Designing a minibinder against the bacterial arginine repressor

The target was the bacterial arginine repressor: MSEGTNGAPASRAARQARIRDLVAAGHVSSQSELGQRLAEEGMAVSQGTLSRDLVEIGAVRGRDLEGNPCYTIPSGEHPSDVTTGSPAWTRLARLTRELCTGVQHNDSLVVLKTPPGAAQYFGSAIDKAGSAVILGTIAGDDTIALICARGIGADELADAFREMAETGAPAALLAHG

The starting binder was this minibinder: SPPRVLRLRLINPQDDEDVEEVKEVVRSILKSGYRLELEPDENSPDDPFMRRVYERLQRLISR

Here is the predicted structure of the unmutated complex.
């Protein structure tokens, strides 16, 4: 099948270029909003197509200057600014040194151990740091499972937490969200 | 003895494929007999994508 079928309204490349422009303007807070804007311009696509487009252009969910959710494309900014000087990342690293008593993993999950009663607090600190390499956490009383983002090895994420547990300093992997 | 209720926090799922990864983990935990509670969305409460994700995960957890 020809991949160059590009009549009006749009090819995939043209659509993704438009999505990049809309995201760069900083006014896209959801896929639903993005879909509506594209439809208004004659580029209506399914939600699944939008999700693929966002991944392919490297867009991630973040927050704007007012704290509202928005999509951003991390490029040309400070790729390591989260690792240097961010209070949330510095605090997470310190807490990991103080609270993380063990790190294990299998192929898809990282398991962190804590003192009894500390897992919810530690999980909240991970959430506030907001790493793009972690999709979510599941916390009990003394145990937290980390769900890895696609393309991130559980062994890599486990090593990052072991490093923070030993040093108290932010790990580069967690900052490159 | 420790409670058997686990708490799930979503951090940064980007698309439906990320959500499916989370759902597979949730299914595995529920099969193991744990109870799971989804923590409220404090980061993106008005985002329609995240609202739909929370609704889908809540249905999975509840049954």
């Amino acid at each position: 099948m020809s991949e160059g079928t590009n009549g009006a309204p749009a090819s995939r490349a043209a659509r993704q270029a438009r999505i990049r422009d809309l995201v760069a303007a900083g006014h896209v807070s959801s896929q639903s909003e993005l879909g509506q804007r594209l439809a208004e311009e004659g580029m209506a696509v399914s939600q699944g197509t939008l999700s693929r487009d966002l991944v392919e252009i490297g867009a991630v969910r973040g927050r704007d200057l007012e704290g509202n959710p928005c999509y951003t494309i991390p490029s040309g900014e400070h790729p390591s600014d989260v690792t240097t000087g961010s209070p949330a990342w510095t605090r997470l690293a310190r807490l990991t040194r103080e609270l993380c008593t063990g790190v294990q993993h299998n192929d898809s999950l990282v398991v962190l151990k804590t003192p009894p009663g500390a897992a919810q607090y530690f999980g909240s600190a991970i959430d506030k740091a907001g790493s793009a390499v972690i999709l979510g956490t599941i916390a009990g009383d003394d145990t937290i499972a980390l769900i890895c983002a696609r393309g991130i090895g559980a062994d890599e994420l486990a090593d990052a937490f072991r490093e923070m547990a030993e040093t108290g300093a932010p790990a580069a992997l967690l900052a490159h969200g | 003895s420790p409670p058997r209720v686990l708490r799930l926090r979503l951090i940064n799922p980007q698309d439906d494929e990320d959500v499916e990864e989370v759902k597979e983990v949730v299914r595995s935990i529920l099969k193991s007999g744990y109870r799971l509670e989804l923590e409220p969305d404090e980061n993106s409460p008005d985002d329609p994508f995240m609202r739909r994700v929370y609704e889908r995960l809540q249905r999975l957890i509840s049954r």

All structures and outcomes here were predicted by computation, and none was measured.

The first trial made the edit I29L in the binder's first helix, and binding was predicted to be poorer. Both isoleucine and leucine rested against target Ile138, but binder Val25 lost contact with target Leu109. Moving the side chain's branch point may have disturbed the fit of the helix. The starting design remained the template, the best design so far and the basis for the next edit.

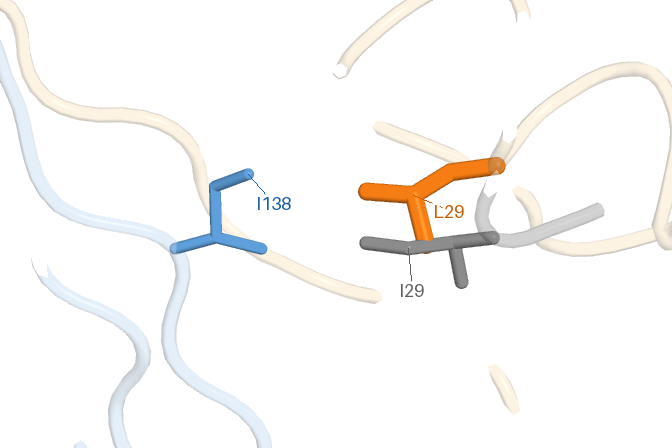
I29L is shown beside target Ile138, with the old side chain gray, the new one orange and the target blue. These views use one predicted model apiece and draw its polar contacts as dashes; some don't hold up in repeat predictions, and the text doesn't count them.

F49Y, in the second helix, brought no predicted gain or loss. Neither ring made a lasting contact with the target, so the added hydroxyl apparently had little to offer. A salt bridge appeared elsewhere, between binder Glu42 and target Lys128, but the edit was not kept.

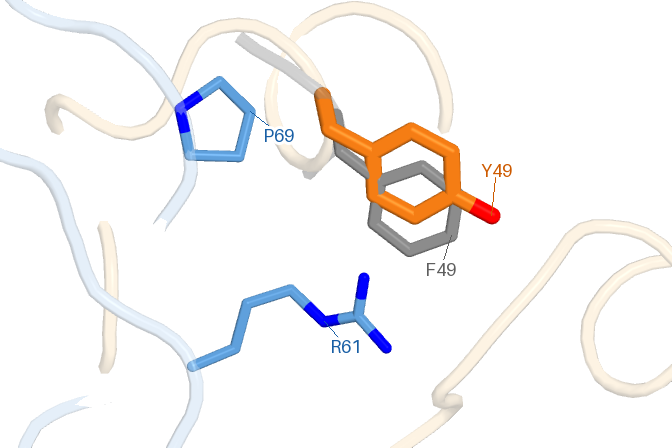
F49Y is shown with target Arg61 and Pro69, the old binder overlaid on the new pose.

For L6M, in the first strand, computed affinity stayed near that of the template. Leucine touched target Ile138, and the longer methionine also reached Ala139 and Gly140. Binder Ile29 meanwhile lost its contact with Ile138, perhaps cancelling any benefit. Leu6 stayed.

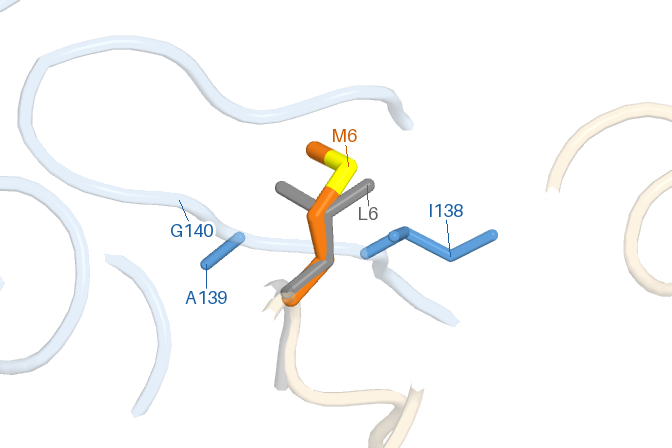
L6M is shown with target Ile138, Ala139 and Gly140.

Following L10Q, in the same strand, the target was expected to be bound less well. Leucine only grazed target Asp127, Leu135 and Gly136, and the glutamine variant could not be placed reliably. Such light contacts did not explain the loss, though leucine may have supported the binder's own fold. The edit was dropped.

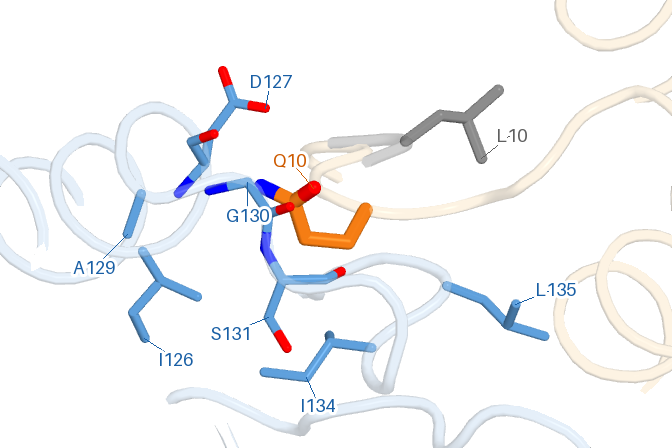
L10Q is overlaid on the earlier pose, near target residues including Asp127, Ile134 and Leu135.

The N12E variant, altered in the loop after that strand, was predicted to bind less tightly than the template. Asn12 made a main-chain hydrogen bond with the backbone of target Leu135. Glutamate gave this up to lie against target Arg61 in a salt bridge. The charge pair seemed a poor substitute for backbone pairing, and Asn12 was retained.

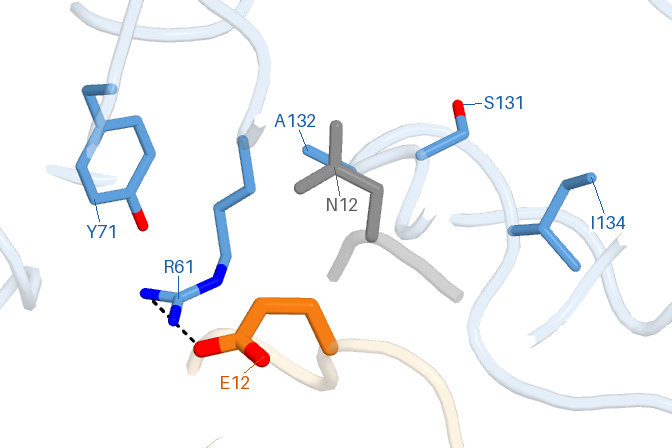
N12E is shown with target residues including Arg61, Ala132 and Ile134.

The next trial examined R52Q in the second helix, and modelled binding was on a par with the template. Neither residue engaged the target steadily, which probably explained why removing the charge mattered little. The template was unchanged.

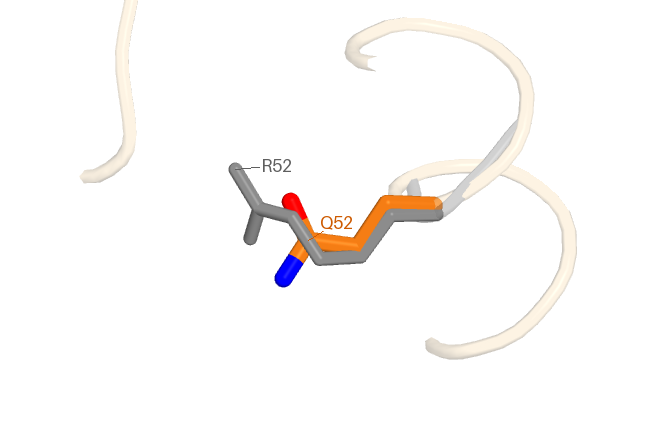
R52Q is shown with the old binder overlaid on the new pose and no target residue near enough to draw.

With R7A in the first strand, binding was predicted to be better. Arginine had leaned on target Gln120. Alanine lost that contact but kept the backbone hydrogen bond to target Ala139. Binder Leu6 now also reached Ala139, binder Gln14 met target Tyr71, and binder Glu42 formed a salt bridge with target Lys128. A small side chain may have let the strand settle more comfortably. This variant became the template.

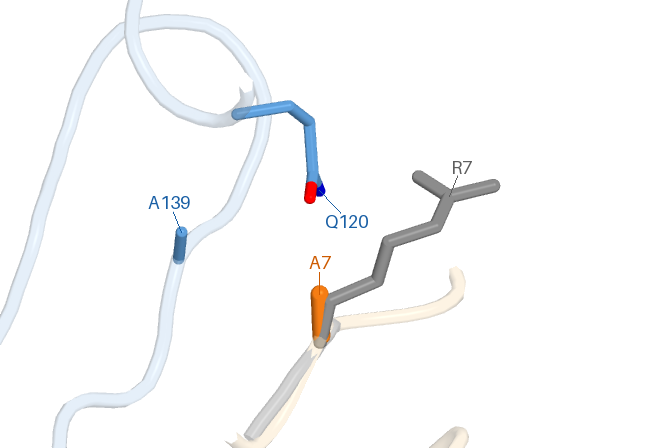
R7A is shown with target Gln120 and Ala139, the old binder overlaid on the new pose.

P45L, a loop edit, was neither better nor worse in the prediction. Neither residue held a steady contact, although the binder shifted on the target. Binder Gln14 moved from target Tyr71 to Val60, binder Asp41 paired with target Arg63, and binder Asn43 met target Pro69. Binder Glu42 lost both its salt bridge and its proximity to the like-charged target Asp127. These exchanges may have balanced out, and Pro45 stayed.

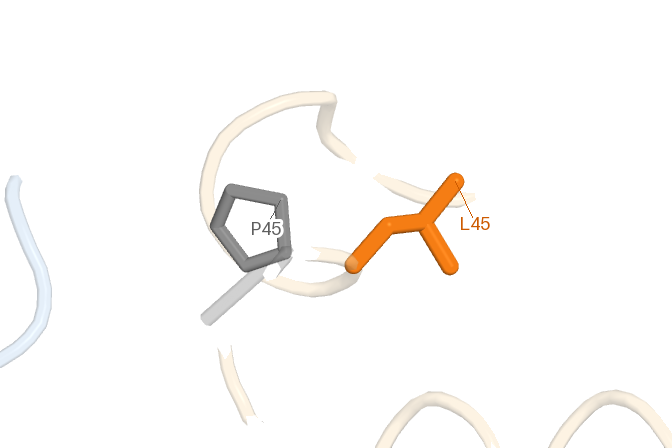
P45L is shown with the old binder overlaid on the new pose and no target residue within drawing range.

For L6Q, in the first strand, computed affinity declined. Leucine lay against target Ile138 and Ala139. Glutamine kept the Ile138 contact and hydrogen bonded to the backbone of target Gly140, but lost Ala139. The bond probably did not repay the cost of putting a polar amide on a nonpolar patch. The edit was discarded.

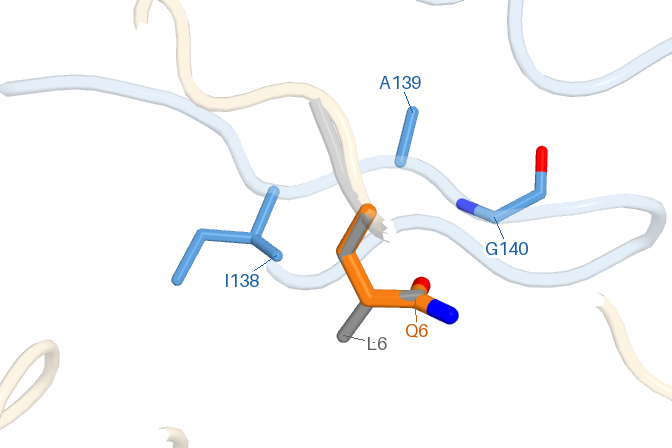
L6Q is shown with target Ile138, Ala139 and Gly140, the old binder overlaid on the new pose.

Following P13V, in the loop after the first strand, the target was expected to be bound better than by the template. A backbone hydrogen bond to target Arg61 gave way to nonpolar contact between valine and target Leu135. Binder Glu21 also reached Leu135, and binder Asn12 bonded to the backbone of target Ala132, while binder Gln14 and Glu42 let go of target Tyr71 and Lys128. Better burial of Leu135, perhaps helped by a less constrained loop, plausibly explained the gain. P13V joined R7A in the template.

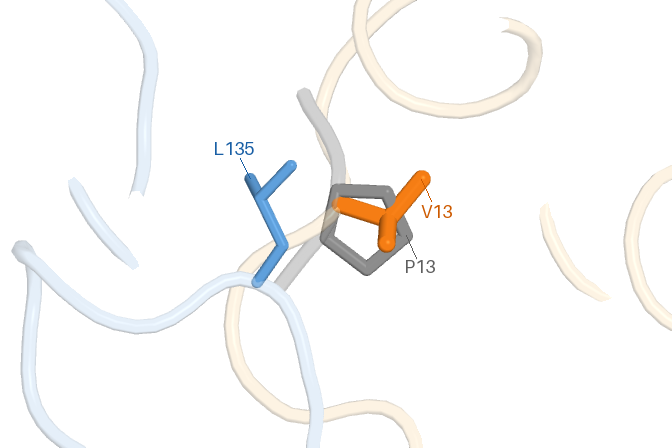
P13V is shown with target Leu135, the old binder overlaid on the new pose.

The L10M variant, in the first strand, was predicted to bind less tightly. Like leucine, methionine only brushed target Asp127, Leu135 and Gly136. Binder Arg9 gained a hydrogen bond to target Gln120 and binder Glu21 met target Arg150, so the contacts did not account for the loss. Together with L10Q, this suggested that leucine's shape mattered as well as its nonpolar character. Leu10 stayed.

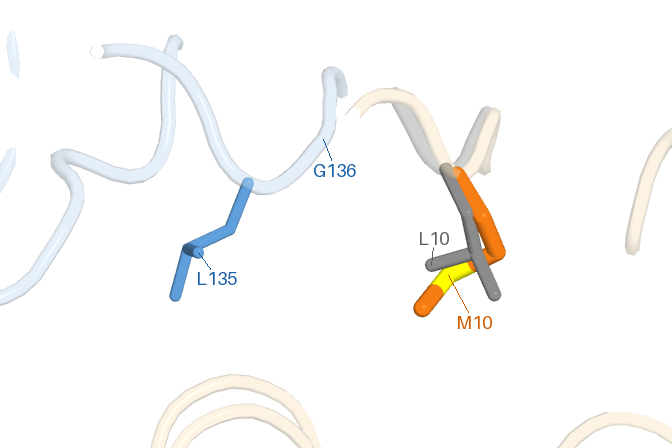
L10M is shown with target Leu135 and Gly136, the old binder overlaid on the new pose.

Another trial examined I29F in the first helix, and the result was a gain in modelled binding. In this template isoleucine scarcely reached target Ile138, whereas phenylalanine rested against it. The larger ring apparently filled space that isoleucine, and the equally sized leucine tried earlier, could not. I29F was carried into the template.

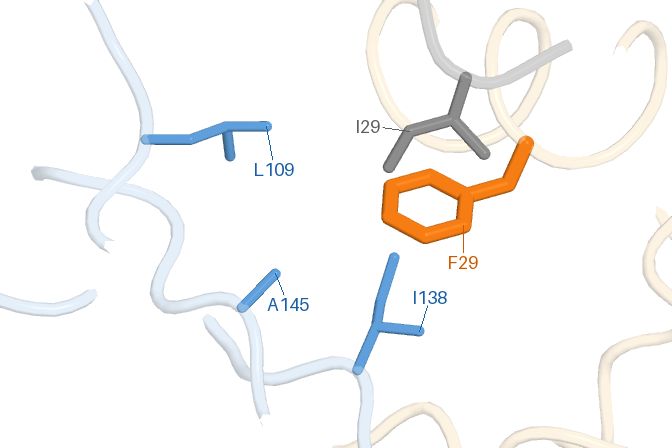
I29F is shown with target Leu109, Ile138 and Ala145.

With the loop edit V13M, binding was predicted to be comparable. Both side chains covered target Leu135, and binder Val22 gained contact with target Ile147. Valine seemed already to supply enough nonpolar surface, and it stayed.

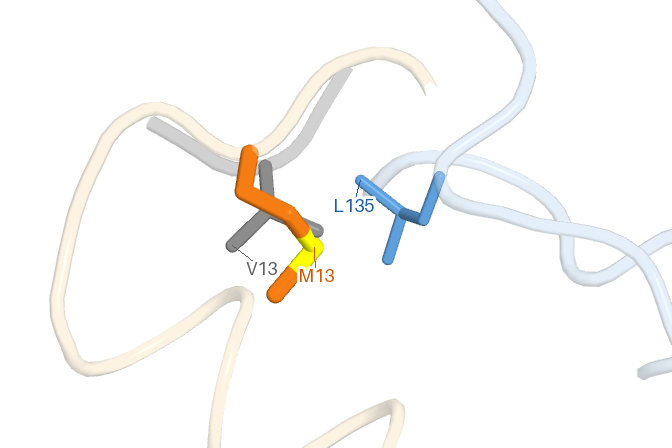
V13M is shown with target Leu135, the old binder overlaid on the new pose.

R9W, in the first strand, gave no computed advantage or penalty. Arginine lay along target Ser124 and Asp127. Tryptophan added Gln120 and Gly123, and both kept the backbone bond to target Thr137. Binder Ala7 and Val22 also reached target Gln120 and Ile147, respectively, and binder Glu42 drew away from Asp127. That these changes did not help suggested that backbone pairing mattered more here than side-chain coverage. Arg9 was retained.

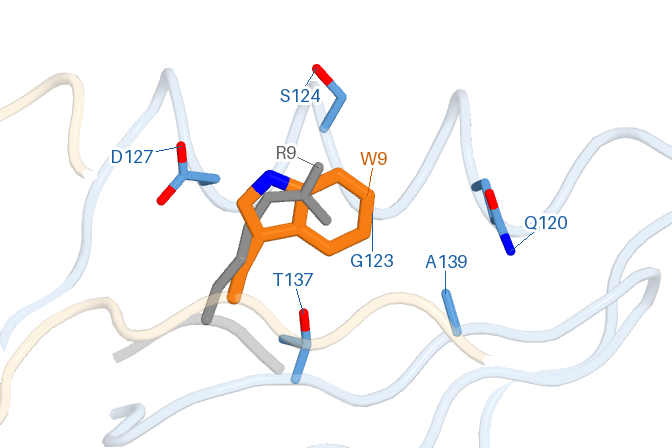
R9W is shown with target residues including Gln120, Gly123, Ser124 and Asp127.

For L36E, in the second strand, predicted affinity fell far below that of the template. Leucine had only skimmed target Ile138, and no dependable placement emerged for the variant. So faint a contact could hardly explain the drop, but a charge in nonpolar surroundings may have upset the fold or the interface. The edit was rejected.

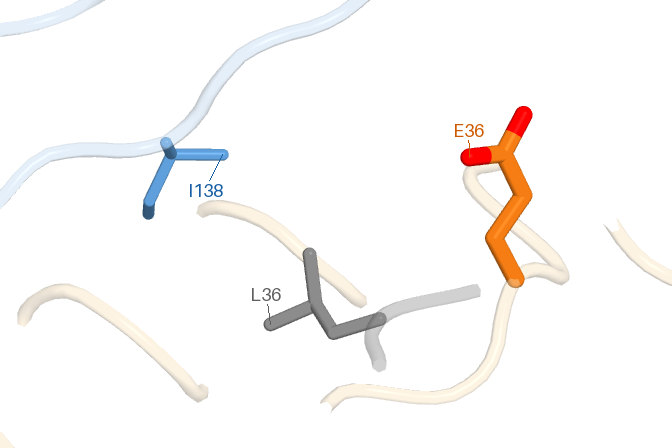
L36E is overlaid on the earlier pose, beside target Ile138.

Following E21Y, in the first helix, the target was expected to be bound about as well as before. Glutamate and tyrosine each lay against target Leu135, suggesting that the ring offered little beyond glutamate's nonpolar stem. The edit was not adopted.

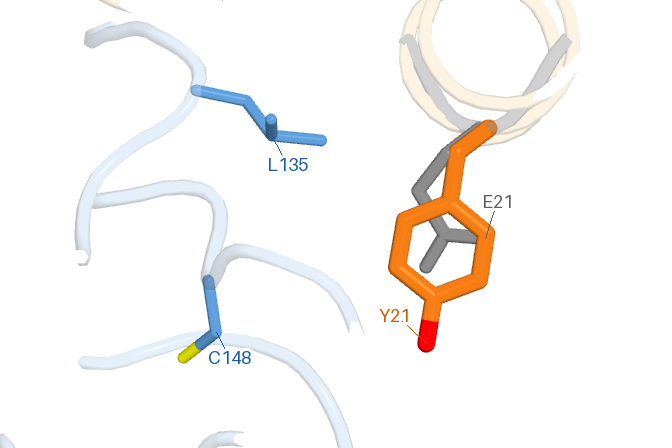
E21Y is shown with target Leu135 and Cys148, the old binder overlaid on the new pose.

The best design overall carried R7A, P13V and I29F. It had a confidently modelled interface and was predicted to bind far better than the starting binder.

Its sequence was: SPPRVLALRLINVQDDEDVEEVKEVVRSFLKSGYRLELEPDENSPDDPFMRRVYERLQRLISR

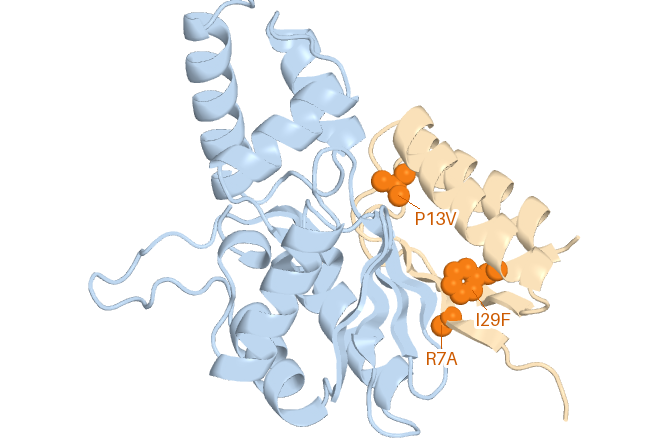
The final complex is shown with the target pale blue, the binder pale orange and the side chains changed by R7A, P13V and I29F as orange spheres.

The predictions favored a binder whose first strand and following loop paired with the target backbone from Ile134 to Ala139, through binder positions 7, 9, 11 and 12. Alanine was preferred to arginine at 7 and asparagine to glutamate at 12, while 9 accepted arginine or tryptophan.

Around this pairing, the favored design placed nonpolar side chains. Binder Leu6, Leu8 and the aromatic Phe29 covered target Ile138, binder Val13 and Val22 met target Leu135, binder Ile11 lay against target Ile126 and Ile134, and binder Val25 against target Leu109 and Ile147. The acidic binder residues Asp15, Glu17 and Asp18 paired with target Arg150, although no edit tested them.

The predictions argued against glutamine at binder position 6, leucine at 29, replacing Leu10, and especially a negative charge at 36. Extra contacts alone did not reliably improve predicted binding, and edits at 45, 49 and 52, which had no steady hold on the target, made little difference.